# Exploring a minibinder against a UBC core domain-containing protein

The target is a UBC core domain-containing protein from Mesangiospermae.

Target sequence: MGSEGSSVVVPRNFRLLQELERGEKGIGDGTVSYGMDDADDIYMQSWTGTIIGPPGTVHEGRIHQLKLFCGKDYPDNPPSVRFQTRINMTCVNQETGAVEPHLFPMLANWKREHTMEDVLIQLKREMMSPQNRKLTQPPEGNEEARVDQKGLVVRCCIV

Starting minibinder: LKFVDENKQEIIRLAQKFYGVTEEEAERLVDEVLEEYKGFSEDNIDEVMERLAKGFKEARKRKQ

A model of the two together, with the target as the first chain:
């Protein structure tokens, strides 16, 4: 009280450990999830997320994997987010899979209080938006089947 | 370092969970780092926390 307001700033790796623990305990109805890629990375930069396509949309029945990268400036700066599975959404560059910050307000107007969970939940909400819920999707084709043969489905689909 | 002092129990709990150290090892390492960084400002908190993470990773389940 007698001076400029001060706020307690949670250090980067403590914040990331809190996020790691929350992701392990399970989030909401289980349709979004994330986890750290490398247990030996003390900087906790590389993460994998999963979004189950919402019912009532063209995304239904699809399981999407994303990479999230938390740079050294996270959480002051947002993570970089890239879909690894094929998806057509207005905020996603179809060639690279990148979620374009200028097309996704949470990343464009990032606040340090936002989390990777918040990003995944908002991306799922975008799948349900009028612009995206009926947007023609690229073929899953052999991508799911071939990824299965390489072991991806074994880990990401079932608890 | 005020953050570490105020959150010592939580840091120890997370260290046990994610680094596999014992409660005693985690507490000792936290106390060591607090002593080593005595006088550092909160502006250096990320550096301090990185040192803790390295210490926890090295200490793992070594102690008997």

All structures here are computed, and every reported effect is a model's prediction about the interface rather than a measurement.

## Glu10→Ile and Glu50→Asp

My guess is that Glu10→Ile and Glu50→Asp together greatly weaken binding. In the parent, which for now is the starting design, Glu10 in helix 1 lies against the target's Phe14, close to the like charge of its Glu21. The binder's Glu50, in helix 3, rests on the target's Tyr43.

Isoleucine removes a possible repulsion, while aspartate keeps the charge but shortens the reach. The model cannot place this mutant with confidence, so there are no new contacts to interpret, and either mutation could be responsible. Neither is kept.

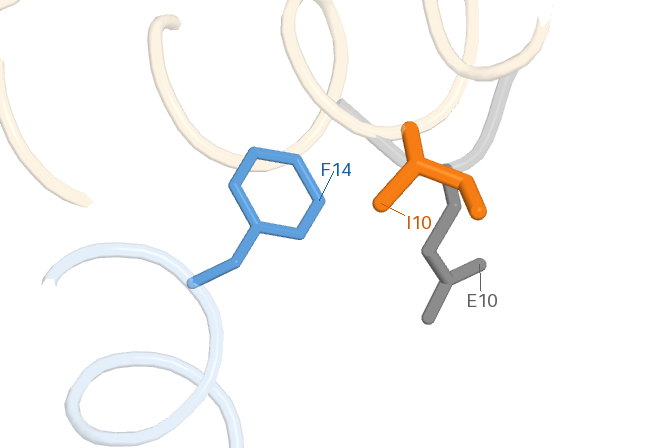
Glu10→Ile beside the target's Phe14, with the old side chain in gray, the new one in orange and target residues in blue. Here and below, any dashes link polar atoms that lie close in one sampled model; a bond that most other predictions lack is treated as absent in the text.

## Phe3→Tyr

With Phe3→Tyr, the predicted affinity of the binder for the target falls sharply. Phe3, near the start of helix 1, nestles among the target's Val10, Pro11 and Phe14. Tyrosine still meets Val10 and Pro11 and also reaches Val8, but it loses Phe14.

The only chemical difference is a hydroxyl group. It may be hard to accommodate on this greasy patch, nudging the ring away from its aromatic partner. The parent keeps Phe3.

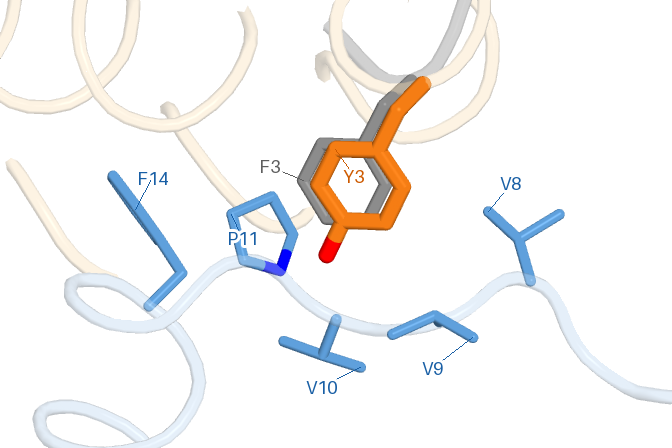
Phe3→Tyr with the target's Val8, Val9, Val10, Pro11 and Phe14.

## Ile45→Ala

Predicted binding by the Ile45→Ala mutant trails that of the parent. Ile45 sits in helix 3 and touches the target's Pro11, as does the alanine that replaces it. Elsewhere, the binder's Phe3 picks up the target's Val8, while its Met49 loses a backbone hydrogen bond to the target's Asn13.

The smaller side chain may let the helix settle a little differently in this background, though the contacts offer no firm explanation. The parent is unchanged.

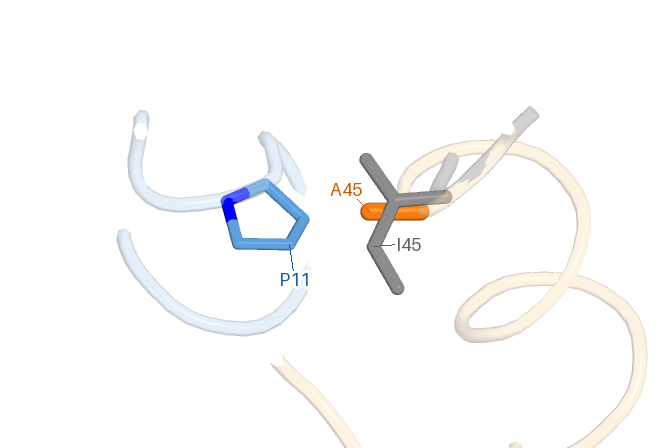
Ile45→Ala next to the target's Pro11.

## Lys57→Ile

Lys57→Ile likely makes a better binder than the parent. In helix 3, Lys57 donates a hydrogen bond to the backbone of the target's Asp40. Isoleucine gives that up and lies against both Asp40 and Ile42 in the same target loop. One turn along, the binder's Arg60 gains a hydrogen bond to the backbone of the target's Ala39 and a salt bridge with Asp40.

A compact hydrophobic side chain plausibly suits Ile42 better than a flexible, charged one, and the arginine now supplies polar contacts to the loop. Farther away, the binder's Phe3 gains the target's Val8, while its Phe18 and Met49 lose their links to the target's Glu24 and Asn13, respectively. This mutant becomes the parent.

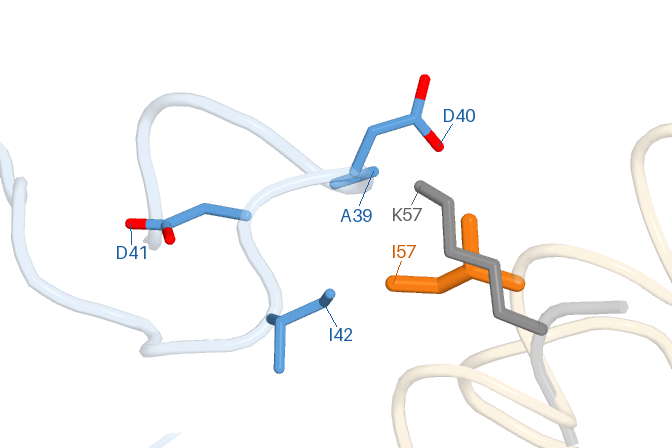
Lys57→Ile beside the target's Ala39, Asp40, Asp41 and Ile42.

## Lys17→Ala

I expect Lys17→Ala to weaken binding. From helix 1, the binder's Lys17 leans on the target's Glu21 and forms salt bridges with both Glu21 and Glu24. Alanine is short and uncharged, and makes no lasting contact with the target.

Helix 3 gains a little, with Ala53 meeting the target's Ile42 and Lys61 pairing with its Asp40, while the binder's Phe3 lets go of the target's Val8. The likeliest reason for the decline is the loss of a positive charge facing an acidic stretch of target helix. Lys17 stays.

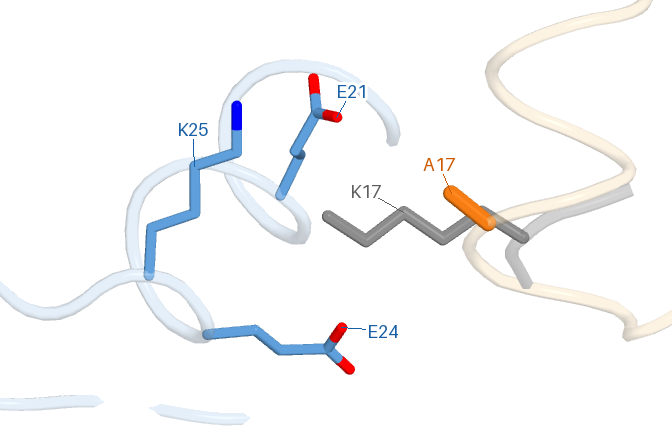
Lys17→Ala opposite the target's Glu21, Glu24 and Lys25.

## Phe3→Met and Lys54→Tyr

With Phe3→Met and Lys54→Tyr, computed affinity drops steeply. The parent's Phe3 spans the target's Val8, Val10, Pro11 and Phe14, but methionine retains only Val8. In helix 3, Lys54 rests against the target's Ile42, which tyrosine merely grazes. The binder's Asp46 also loses its hydrogen bond to the backbone of the target's Arg12.

Both positions lose packing, so this mutant alone cannot apportion the blame, although the change at position 3 is more extensive. Both mutations are dropped.

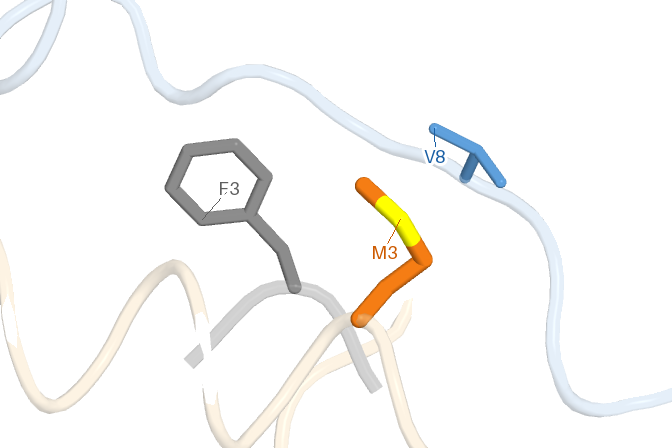
Phe3→Met near the target's Val8, with the old binder laid onto the new pose.

## Lys61→Glu

The Lys61→Glu mutant is predicted to bind less well than the parent. Lys61, toward the end of helix 3, only brushes the target's Asp40. Glutamate puts a negative charge beside that aspartate, and the binder's Arg60 loses its hydrogen bond to the backbone of the target's Ala39.

The binder's Met49 regains its backbone bond to the target's Asn13, but repulsion at the acidic loop probably outweighs it. Charge can matter even where direct contact is slight. The parent keeps Lys61.

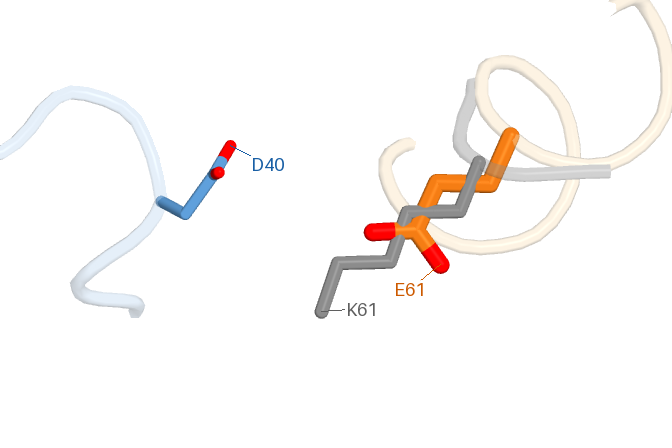
Lys61→Glu near the target's Asp40.

## Phe3→Lys and Arg60→Ser

Phe3→Lys with Arg60→Ser is likely a far poorer binder than the parent. The model finds no reliable binding arrangement, so only the old contacts can guide us.

Lysine brings a charge to the position where Phe3 covers the target's hydrophobic Val8, Val10, Pro11 and Phe14. Serine has neither the charge nor the length that Arg60 uses to engage the target's Asp40 and Ala39. Either change could be costly, and neither is carried forward.

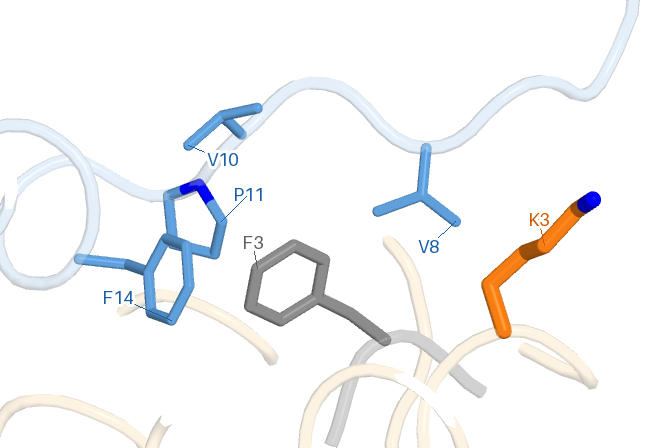
Phe3→Lys with the target's Val8, Val10, Pro11 and Phe14, the mutant laid onto the parent's pose.

## Phe3→Leu

My guess is that Phe3→Leu weakens binding a great deal. Leucine keeps the target's Pro11 and finds Val9, but gives up Val8, Val10 and Phe14.

The rest of the interface shifts too. The binder's Asn7, Met49 and Ala53 now touch the target's Phe14, Asn13 and Ile42, respectively, while its Tyr19 leaves the target's Leu17 and its Ile57 leaves Ile42. Being hydrophobic is apparently not enough at position 3, where the broad, flat shape of the ring seems to count. The parent stands.

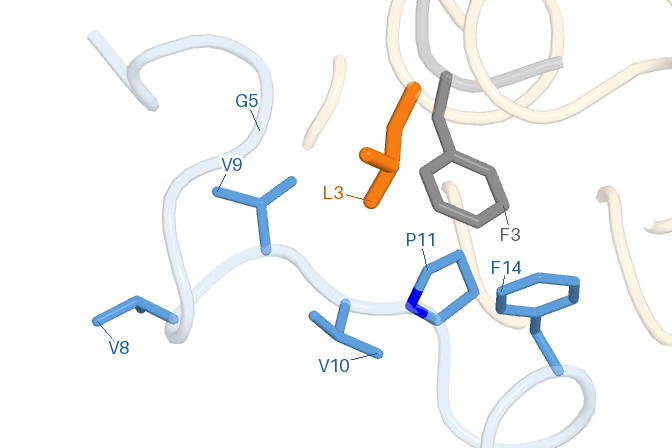
Phe3→Leu among the target's Gly5, Val8, Val9, Val10, Pro11 and Phe14.

## Phe3→Met and Arg13→Tyr

With Phe3→Met and Arg13→Tyr, modelled affinity falls a long way. In the parent, Arg13 in helix 1 forms a salt bridge with the target's Glu21, something neutral tyrosine cannot do. Methionine again removes the ring that covers the patch around the target's Pro11.

The mutant's placement is too uncertain to read new contacts from. Since every change to Phe3 so far has come with a large decline, this result says little about Arg13 itself. Both mutations are set aside.

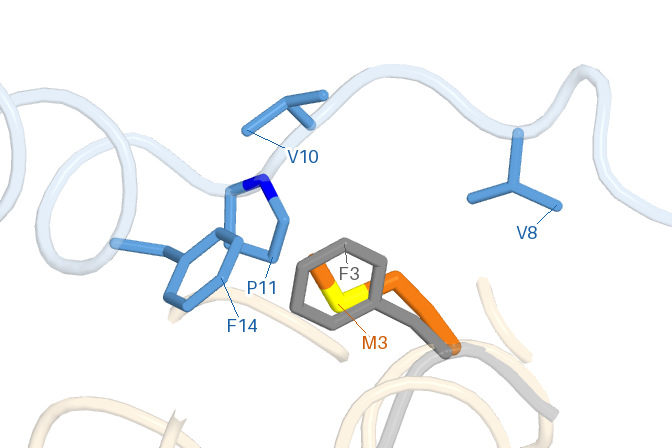
Phe3→Met with the target's Val8, Val10, Pro11 and Phe14.

## Arg60→Met

Predicted binding by the Arg60→Met mutant resembles that of the parent. The binder loses the arginine's hydrogen bond to the backbone of the target's Ala39 and its salt bridge with Asp40. Methionine simply lies against Ala39, while the binder's neighboring Lys61 moves in to touch Asp40 and form a salt bridge of its own.

That handover may explain the even result: the loop still has a positive partner. With no clear gain, the parent keeps Arg60.

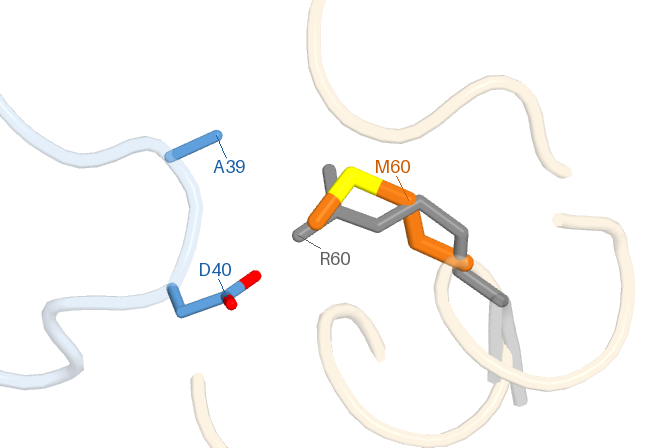
Arg60→Met beside the target's Ala39 and Asp40.

## Lys54→Val

Lys54→Val is likely on par with the parent. Both side chains touch the target's Ile42, and the binder's Met49 recovers its backbone hydrogen bond to the target's Asn13.

The lysine probably contributes through its hydrocarbon stem rather than its charge, and valine can offer a similar surface. The bulky tyrosine tried here earlier kept much less of that contact, though in a double mutant. Lys54 remains.

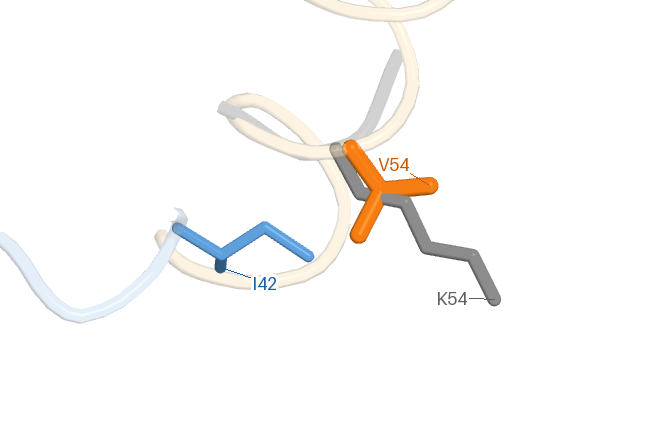
Lys54→Val against the target's Ile42.

## Val4→Ile and Ile45→Ala

I expect Val4→Ile and Ile45→Ala together to strengthen binding. Position 4, in helix 1, has no persistent contact with the target as either valine or isoleucine. Position 45 touches the target's Pro11 before and after. The gains appear farther along helix 3, where Ala53 meets the target's Ile42 and Lys61 forms a salt bridge with its Asp40.

Ile45→Ala was unfavorable alone in the starting design, but here it accompanies both Ile4 and Ile57. Perhaps the binder's helices fit together differently and present helix 3 better, although the local contacts do not show why. Neither mutation can take sole credit, and both go into the new parent.

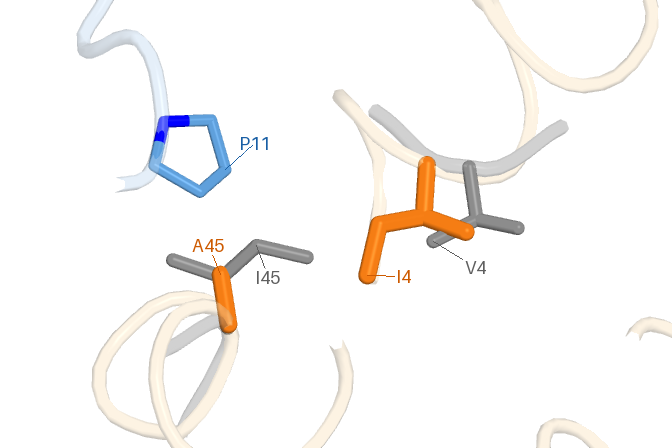
Ile45→Ala and Val4→Ile, shown with the target's Pro11.

## Leu14→Ile

With Leu14→Ile, the binder's predicted affinity falls. Its Leu14, in helix 1, bridges the target's Phe14 and Leu17, whereas isoleucine reaches only Leu17. The binder's Phe18 also loses touch with that leucine, while its Arg60 gains contact with the target's Ala39.

Leucine and isoleucine are isomers, but isoleucine branches closer to the backbone. That shape seems to fit less well against the target's helix. The parent keeps Leu14.

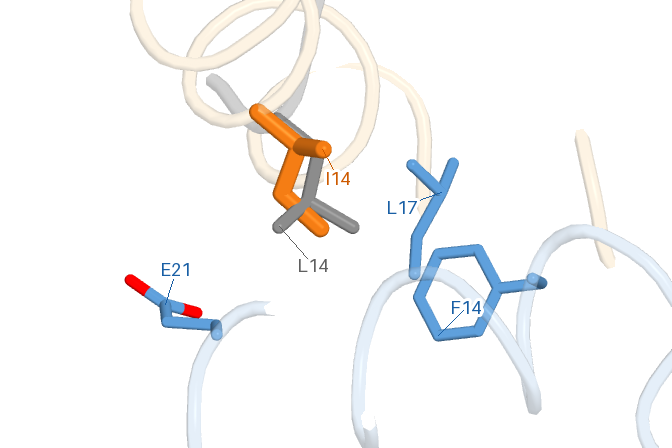
Leu14→Ile facing the target's Phe14, Leu17 and Glu21.

## Ile11→Met and Phe18→Val

Computed binding by the mutant carrying Ile11→Met and Phe18→Val lags far behind that of the parent. Both positions are in helix 1. Methionine keeps Ile11's contact with the target's Phe14 and adds its Leu17. Valine holds on to the target's Leu17 and Leu20 but loses Glu21, which Phe18 also covers.

The binder's Lys17 loses its salt bridges to the target's Glu21 and Glu24, and its Arg13 ends up near the like-charged Lys25 of the target. New contacts from the binder's Leu14 to Glu21, and from its Glu50 to the target's Ile42, do not appear to compensate. Helix 1 may have shifted and spoiled its charge pairing, but the mutations cannot be judged separately. Neither is kept.

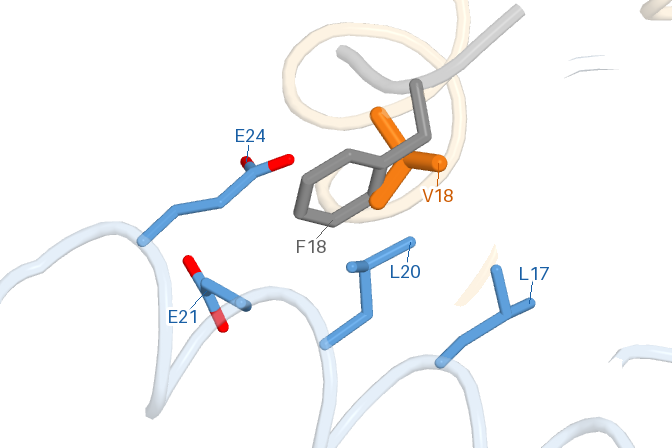
Phe18→Val with the target's Leu17, Leu20, Glu21 and Glu24.

## Phe3→Met

Phe3→Met alone likely gives a much poorer binder than the parent. Methionine touches only the target's Val8, leaving Val10, Pro11 and Phe14. The binder's Phe40 gains contact with Pro11, apparently to little benefit.

This isolates a mutation seen earlier only in pairs, and suggests it could account for much of those declines. A flexible chain seems a poor substitute for the rigid ring, so Phe3 stays.

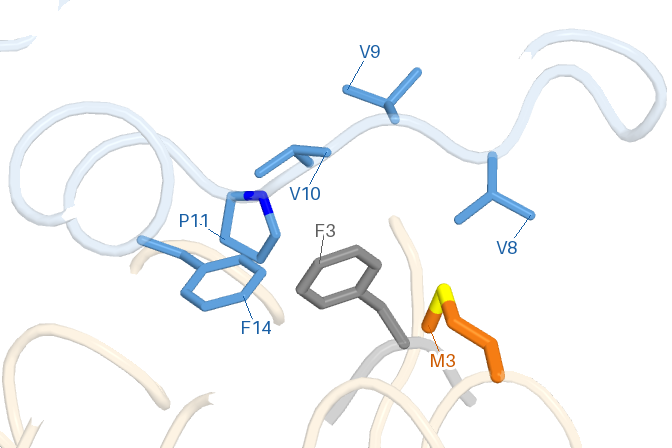
Phe3→Met with the target's Val8, Val9, Val10, Pro11 and Phe14.

## The resulting design

The best design carries Val4→Ile, Ile45→Ala and Lys57→Ile. It is predicted to bind far better than the starting design, and its interface is modelled with confidence.

Final minibinder: LKFIDENKQEIIRLAQKFYGVTEEEAERLVDEVLEEYKGFSEDNADEVMERLAKGFIEARKRKQ

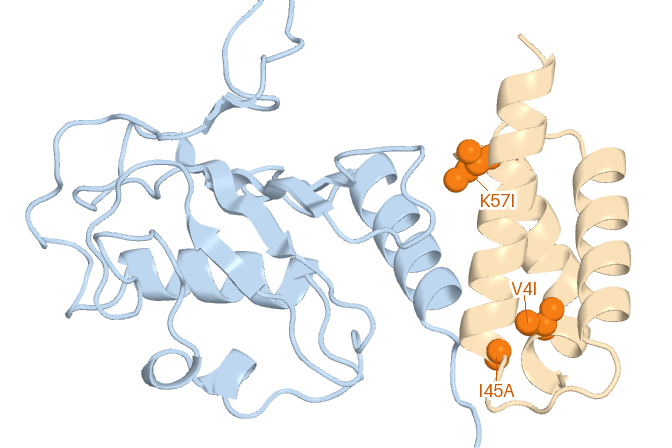
The whole final complex, with the target in pale blue, the binder in pale orange and side chains that differ from the start as orange spheres.

## What this target wants from a binder

Above all, the predictions favor phenylalanine at binder position 3, covering the target's Val8, Val10, Pro11 and Phe14. Tyrosine, leucine and methionine each fare much worse, as does a double mutant containing lysine.

Along the rest of helix 1, they favor hydrophobic packing bordered by positive charge. The binder's Ile11, Leu14 and Phe18 cover the target's Phe14, Leu17 and Leu20, while its Arg13 and Lys17 meet the acidic patch of Glu21 and Glu24. The evidence is clearest for keeping Leu14 and Lys17, since the others were changed only in pairs.

In helix 3, the model prefers isoleucine to lysine at position 57, joining Ala53 and either lysine or valine at 54 around the target's Ile42. The target's Asp40 appears to want a positive partner at binder position 60 or 61, and glutamate at 61 is best avoided. The binder's Asp46, Met49 and Glu50 complete this face, though none was tested alone. Alanine at 45 is favored only in the company of Ile4 and Ile57, so those residues are best carried together.